Shaping a small helical binder for an archaeal VapC9 protein

The target is an archaeal VapC9 protein with a PIN-like domain, a fold commonly found in ribonucleases.

Target sequence: MKKKKVILDTNFLLIPGQFKIDIFTQIENLVKEPIVLCIINKSIKELNQLAVVGKEKDRFAAKLALVLIRQKNLKTLNSFATKRSVDDIIVRKADNNTYVATQDKALRKRLREKKAKIIGMRQKKYLVII

The starting design is an 88-residue minibinder: EDTLERLVRAIREAKRSGASEEELARRLLPLVREYLREAREQAAEEGAGEEDVQEALQAFMILLKLVYEEVYGEDKTEVLERVKELAQ

The two are predicted to dock like this:
């Protein structure tokens, strides 16, 4: 049986550094089936740029996100449509076997059309399936 | 087992065995070449070209450098840049 994909958008990966939340443990507890945590390859480049160019707090959160990608063994989903945004790439990869972790309301609307499940953060404290 | 997992294992094994930078490069090179072969195949399926493959390689190398720093505890990634160049 195929594991479900949980794709985290770039900004969702900043949450551990911004709010001191272990999003990975919460996702594992929240989704009661076998999952693979995933990111888009372009998100890695966005985080790397933010770690260098962003404001100090954002640089720290981005550097932590990069470390967590490795420590939590996130699977990189490659996309070679390099002119597309990460959001567009996520929508193209999403289906009814996909969870997407995002706070972005516009992305969430597009994901519902793909019948993907959405993970969000409430009260800057805990994750829910929406 | 995907190619990144194999590269992580190779780096950890090189550290454990005390391999030189040259030996590490020799162990990593075929794996990075395999990544590039797979990336070019997938890019072709998406109608993408070599510029797109190079963008994906940059993301891949960022992760590989983080693994190296995690294992060796130091920011000494020149061997990884050499491997990237030789693999192409």
């Amino acid at each position: 049986m195929k594991k479900k994909k949980v794709i985290l958008d770039t900004n969702f990966l900043l949450i551990p550094g911004q709010f001191k939340i272990d999003i990975f443990t919460q996702i594992e507890n929240l989704v009661k089936e076998p999952i693979v945590l995933c990111i888009i390859n372009k998100s890695i480049k966005e985080l790397n740029q933010l770690a260098v160019v962003g404001k100090e707090k954002d640089r720290f959160a981005a550097k932590l996100a990069l470390v967590l990608i490795r420590q939590k063994n996130l699977k990189t989903l490659n996309s070679f449509a390099t002119k597309r945004s990460v959001d567009d790439i996520i929508v193209r990869k999403a289906d009814n076997n996909t969870y997407v972790a995002t706070q972005d309301k516009a992305l969430r609307k597009r994901l519902r059309e793909k019948k993907a499940k959405i993970i969000g953060m409430r009260q800057k404290k805990y994750l829910v399936i929406i | 087992e995907d190619t990144l997992e194999r590269l992580v294992r190779a780096i950890r094994e090189a550290k454990r065995s005390g391999a030189s930078e040259e030996e590490l490069a020799r162990r990593l090179l075929p794996l990075v070449r395999e990544y590039l072969r797979e990336a070019r195949e997938q890019a072709a399926e998406e109608g993408a070209g070599e510029e797109d493959v190079q963008e994906a390689l940059q993301a891949f190398m960022i992760l590989l450098k983080l693994v190296y720093e995690e294992v060796y505890g130091e920011d000494k990634t020149e061997v990884l840049e050499r491997v990237k160049e030789l693999a192409q």

The site on the target takes in helical residues N41, I44, K45, N48, L66, I69 and R70, strand residue T76, and loop residues N78, S79, F80, T82 and K83. All structures and binding outcomes here come from computation, and none has been measured. Each step makes replacements in the incumbent, the best binder so far, and is judged against it.

1. Binder A39, in helix 2, rests against target F80, and binder V67, in helix 3, against target R70. Is A39S+V67S expected to increase affinity? Yes, a large increase is expected, and this becomes the incumbent. S39 still touches F80, while S67 now hydrogen-bonds to R70. A hydroxyl plausibly suits the arginine's polar tip better than valine does, though either serine could be responsible for the gain.

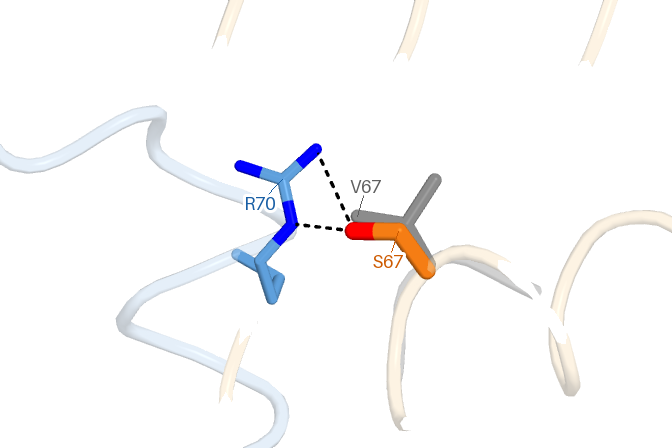
V67S beside target R70, with the old side chain in gray, the new one in orange and target residues in blue. In every panel, a dashed line is a polar contact in that particular model; some don't hold up in repeat predictions, and the text doesn't count them.

2. In binder helix 3, D52 touches target F80 and T82 and hydrogen-bonds to the latter, while E55 touches T82 and forms a salt bridge with target K45. What affinity change is expected for D52T+E55I? A large decrease, so the incumbent stays. The variant cannot be placed reliably on the target. Both carboxylates are gone, and isoleucine offers the lysine no polar partner, which may explain the loss.

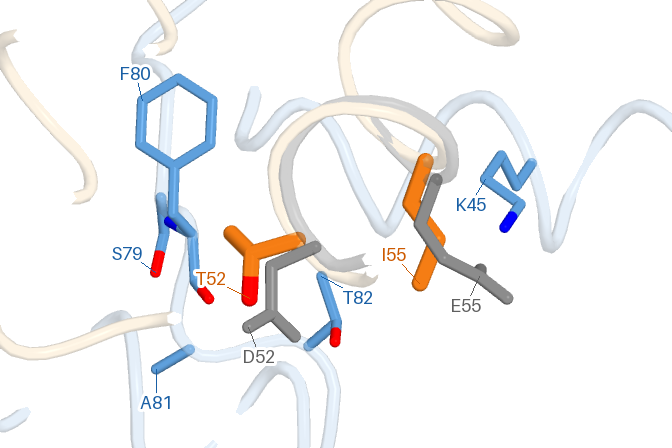
D52T+E55I laid onto the earlier design's pose, near target K45, F80 and T82.

3. Binder Y35, in helix 2, only grazes target N78; E55 pairs with target K45, and A56 touches target F80. Does Y35F+E55S+A56V give better predicted affinity than the incumbent has? Yes, plainly better, and all three replacements are carried forward. F35 remains peripheral, S55 hydrogen-bonds to K45 and touches T82, and V56 reaches both N78 and F80. Binder E46 loses its hydrogen bond to the F80 backbone, and binder A59 its contact with K45. Valine may fill the space beside the loop better, but its share cannot be separated. Evidently the salt bridge is dispensable in this combination.

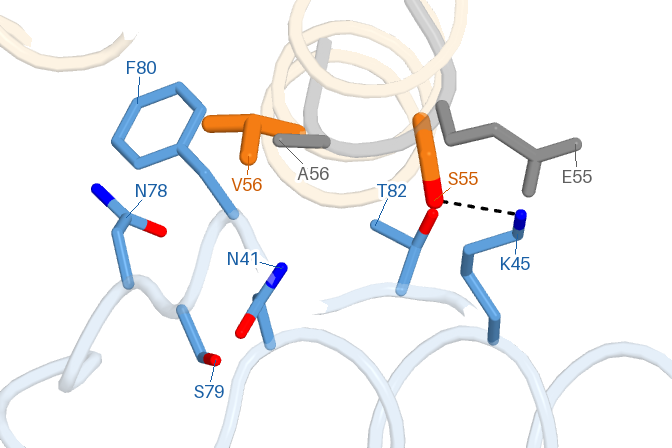
E55S+A56V among target K45, N78, F80 and T82.

4. Binder V56 sits against target N78 and F80, and binder I62 against target I44, K45 and N48. Will the target be bound less tightly after V56I+I62V? Yes, much less tightly in the prediction, and the pair is dropped. I56 keeps the same partners, but V62 no longer reaches K45. Binder S39, S55 and Q58 also lose packing against F80, T82 and K45, respectively. Adding a carbon in one place and removing one in another may disturb how the helix sits.

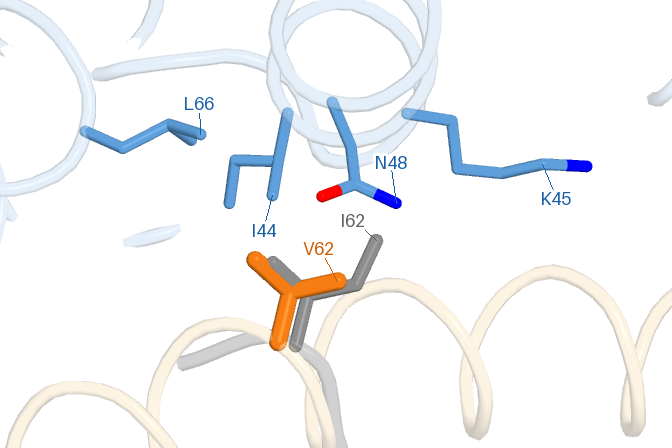
I62V near target I44, K45, N48 and L66.

5. Binder Q42 and A43, in helix 2, both lie against target F80. After Q42A+A43N, how well is the binder predicted to bind? Probably far less well, so the incumbent stands. No dependable bound arrangement emerges. Alanine removes much of the surface that glutamine offers the ring, and asparagine adds polar bulk next door; either could spoil the fit.

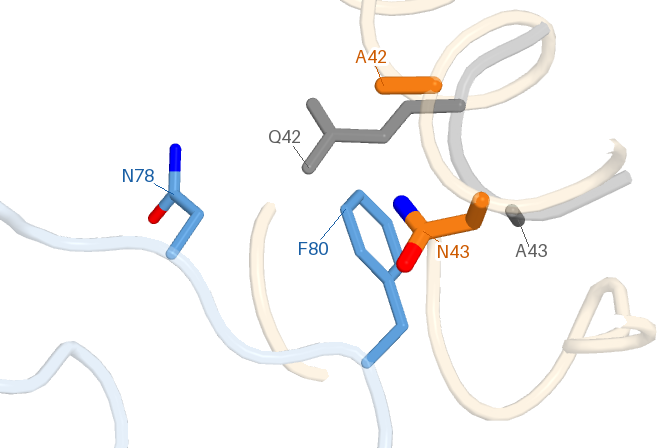
Q42A+A43N laid onto the earlier design's pose, beside target N78 and F80.

6. Binder loop residue A48 brushes target F80, Q58 hydrogen-bonds to and leans on target K45, and A59 touches target N41 and I44. Compared with the incumbent, does A48T+Q58R+A59E improve predicted binding? No, it plainly declines, and the variant is set aside. T48 meets F80, E59 hydrogen-bonds to N41 and reaches K45, and binder E46 regains its bond to the F80 backbone. But R58 has no lasting target contact, binder S55 and I62 lose their hold on K45, and V56 leaves N78. Arginine is probably a poor neighbor for the lysine, and new contacts need not repay lost ones.

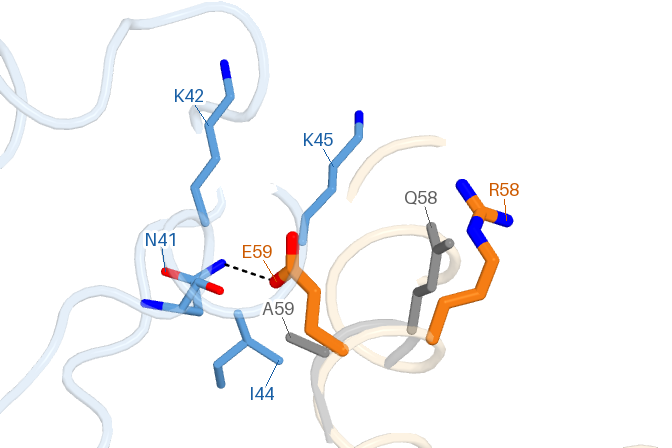
Q58R+A59E near target N41, I44 and K45.

7. Binder D52 touches target F80 and hydrogen-bonds to T82, while I62 covers target I44, K45 and N48. Is D52T+I62D expected to raise affinity? No, a large decrease is expected, and neither replacement is kept. The model finds no convincing placement. Burying a charge against I44 is likely costly, although D52T, shared with step 2, is also suspect.

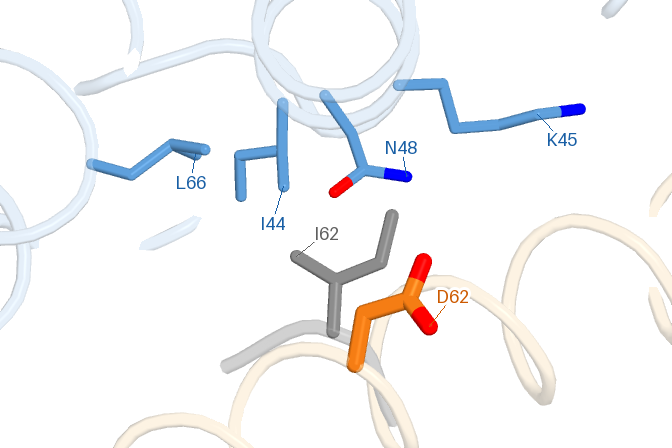
I62D laid onto the earlier design's pose, facing target I44, K45 and N48.

8. Binder T3, in helix 1, and L86, in helix 4, have no persistent contact with the target. What is the expected affinity change for T3V+L86E? None to speak of, so the incumbent is retained. V3 and E86 do not engage the target either, which probably explains why these changes in polarity matter so little.

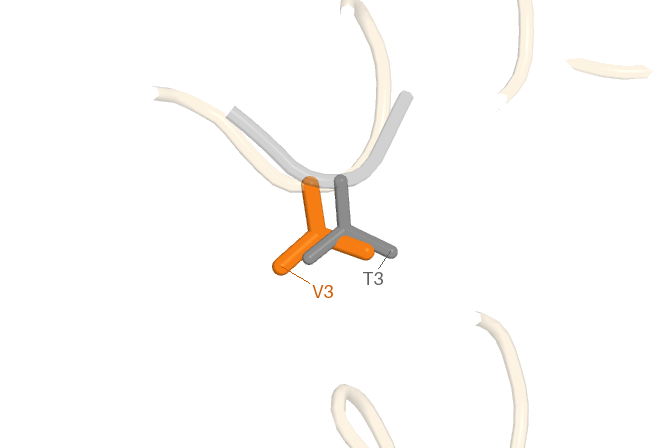
T3V, with no target residue close enough to draw.

9. Binder Q42 rests on target F80, A48 skims it, and V56 touches both it and target N78. Does Q42Y+A48G+V56I give better predicted affinity? No, far poorer, and it is discarded. The bound position becomes uncertain. Tyrosine and isoleucine may crowd F80, while glycine may loosen the binder's loop.

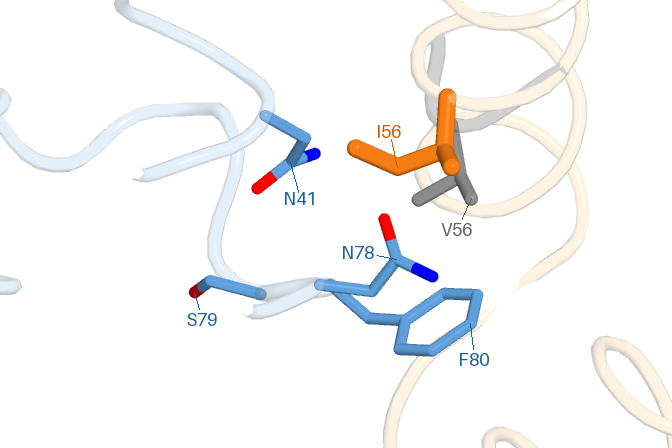
V56I laid onto the earlier design's pose, near target N78, S79 and F80.

10. Binder S55 hydrogen-bonds to target K45, L63 lies against target I44, I69 and R70, and S67 hydrogen-bonds to R70. Will the modelled binding be weaker after S55R+L63I+S67N? Yes, much weaker, leaving the incumbent in place. R55 bonds to target T82 but brings positive charge close to K45. I63 keeps only I44, and N67 touches R70 without the hydrogen bond. A new salt bridge from binder E70 to target R70 does not rescue the variant. Repulsion and reduced nonpolar packing are both plausible causes.

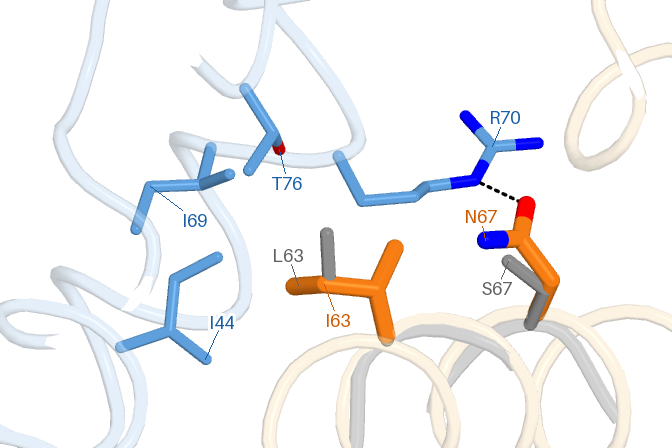
L63I+S67N near target I44, I69, R70 and T76.

11. In binder helix 2, A43 sits against target F80 and E46 makes only glancing contact with it. After A43S+E46F, what binding should we expect? Probably much poorer than before, so we keep the incumbent. No trustworthy complex is found. An added ring near F80 guarantees no stacking; it may obstruct the approach, or serine may suit the ring less than alanine does.

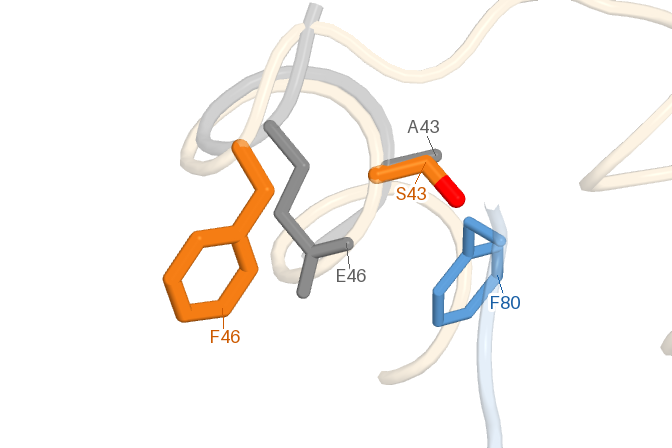
A43S+E46F laid onto the earlier design's pose, beside target F80.

12. Binder S55 bonds to target K45, V56 touches target N78 and F80, and A59 nestles against target N41 and I44. Does S55D+V56I+A59Y improve on the incumbent's predicted binding? No, it declines sharply, and the variant is dropped. Despite its charge, D55 bonds to target T82 instead of K45. I56 trades N78 for T82, and Y59 leaves I44 while touching N41, K42 and K45. Binder Q58 loses K45, and D52 loses F80. The bulky tyrosine may be pushing the helix out of position.

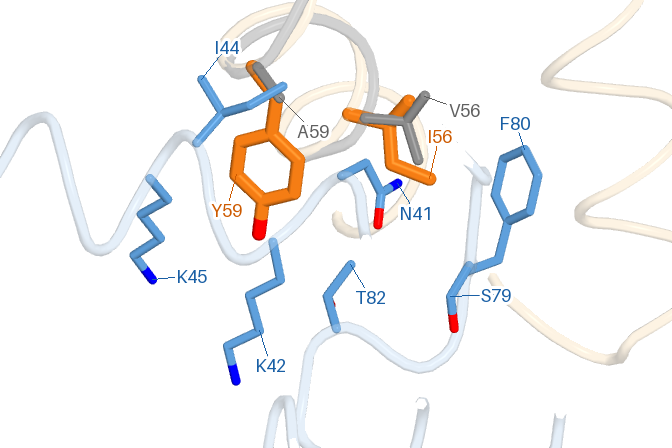
V56I+A59Y near target N41, K42, I44, K45, F80 and T82.

13. Binder Q42 touches target F80, and the binder's L66 meets the target's own L66. Is Q42H+L66F expected to increase affinity? No, a steep decrease is expected, and the incumbent stays. The model cannot settle on a binding arrangement. Both replacements put rigid rings where more flexible chains fit, so shape may be the problem, though no contacts are available to confirm it.

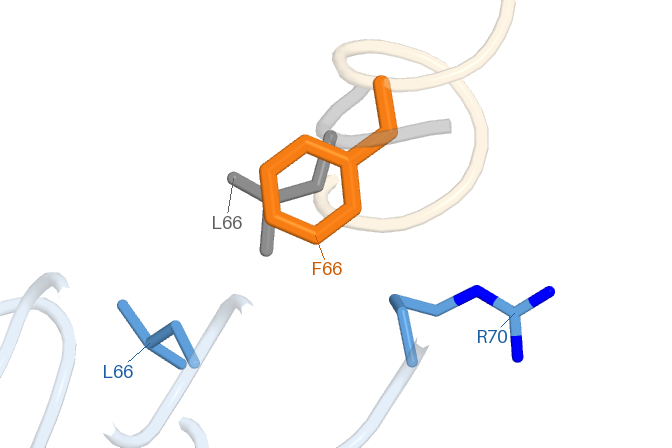
L66F laid onto the earlier design's pose, near target L66 and R70.

14. Binder A59 touches target N41 and I44, and binder L66 makes the leucine-to-leucine contact. What affinity change is expected for A59P+L66S? A large decrease, so the pair is not adopted. P59 adds contact with target K45, S66 hydrogen-bonds to target R70, and binder E70 forms a salt bridge with that arginine. Yet the leucine pairing disappears, binder S55 and Q58 lose their bonds to K45, and S39 leaves F80. Proline, lacking a backbone amide hydrogen, may distort helix 3, while serine gives up nonpolar surface.

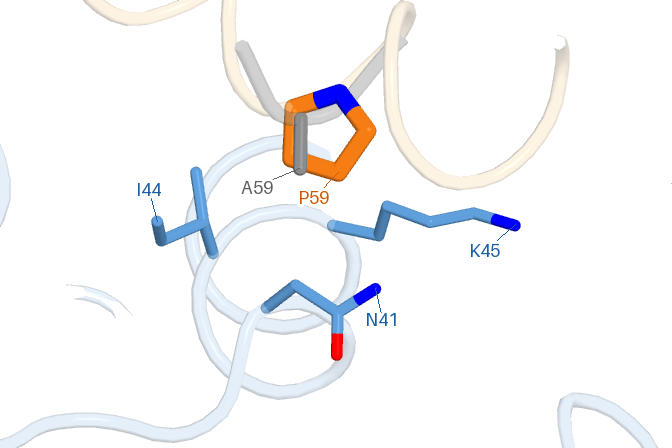
A59P near target N41, I44 and K45.

15. Binder E46 grazes target F80, V56 lies against target N78 and F80, and A59 against target N41 and I44. Does E46D+V56G+A59N give better predicted affinity than the incumbent has? No, much poorer, and none is carried forward. The variant has no well-defined position on the target. Glycine removes packing and tends to destabilize helices, and asparagine may be too large for alanine's place.

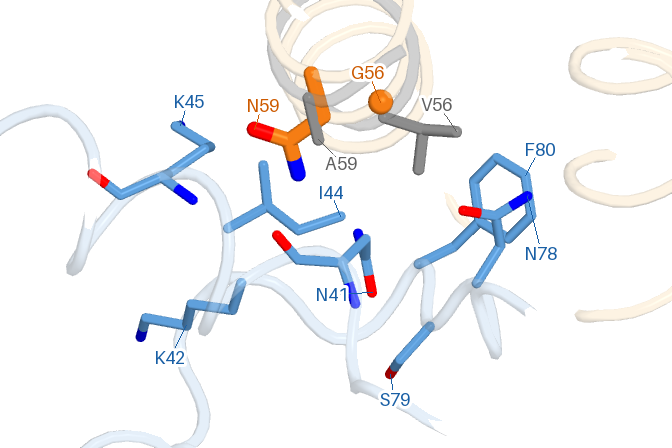
V56G+A59N laid onto the earlier design's pose, near target N41, I44, N78 and F80.

16. Binder E51, in helix 3, hardly reaches target K83, while D52 touches target F80 and hydrogen-bonds to T82. Is the target expected to be held less tightly after E51F+D52S? Yes, far less tightly, and the incumbent remains. The docking is again unreliable. Like threonine earlier, serine may be unable to reproduce aspartate's bond to T82, although position 52 is never changed alone.

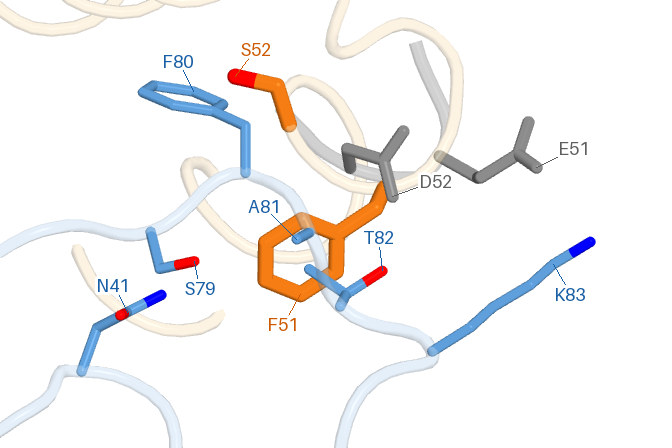
E51F+D52S laid onto the earlier design's pose, near target F80, T82 and K83.

The best design overall comes from step 3 and carries Y35F+A39S+E55S+A56V+V67S. It is predicted to bind far better than the start, with a confidently modelled interface.

Final sequence: EDTLERLVRAIREAKRSGASEEELARRLLPLVREFLRESREQAAEEGAGEEDVQSVLQAFMILLKLSYEEVYGEDKTEVLERVKELAQ

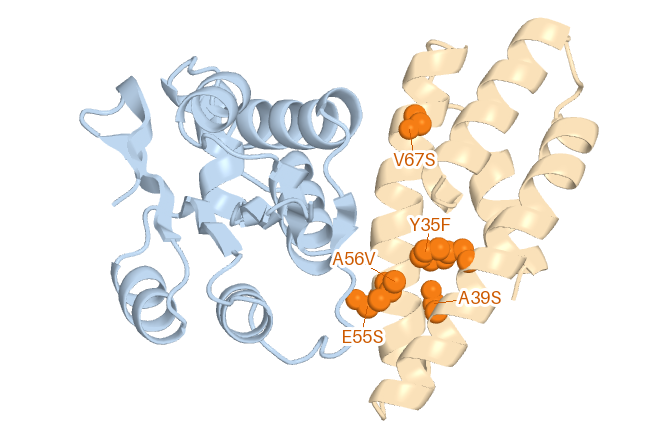
The whole final complex, with the target pale blue, the binder pale orange and side chains that differ from the start as orange spheres.

What, then, does this target want? Since the replacements come in groups, the preferences at single positions are inferences. The predictions favor a close fit around target F80, supplied by binder S39, Q42, A43, D52 and V56, with the aspartate also bonding to target T82. Along helix 3 they favor a small A59 against target N41 and I44, followed by nonpolar I62, L63 and L66 over the patch of target I44, L66 and I69. The target's positive residues are well served by neutral hydrogen-bonding partners: binder S55 and Q58 for K45, and S67 for R70, which binder L4 also touches.

The predictions argue against added rings or extra bulk around F80, arginine near K45, larger side chains or proline at binder position 59, and giving up D52. They also disfavor polar or reshaped side chains at binder positions 62, 63 and 66. Above all, they favor keeping these contacts together, since an extra hydrogen bond or salt bridge repeatedly fails to make up for disturbing them.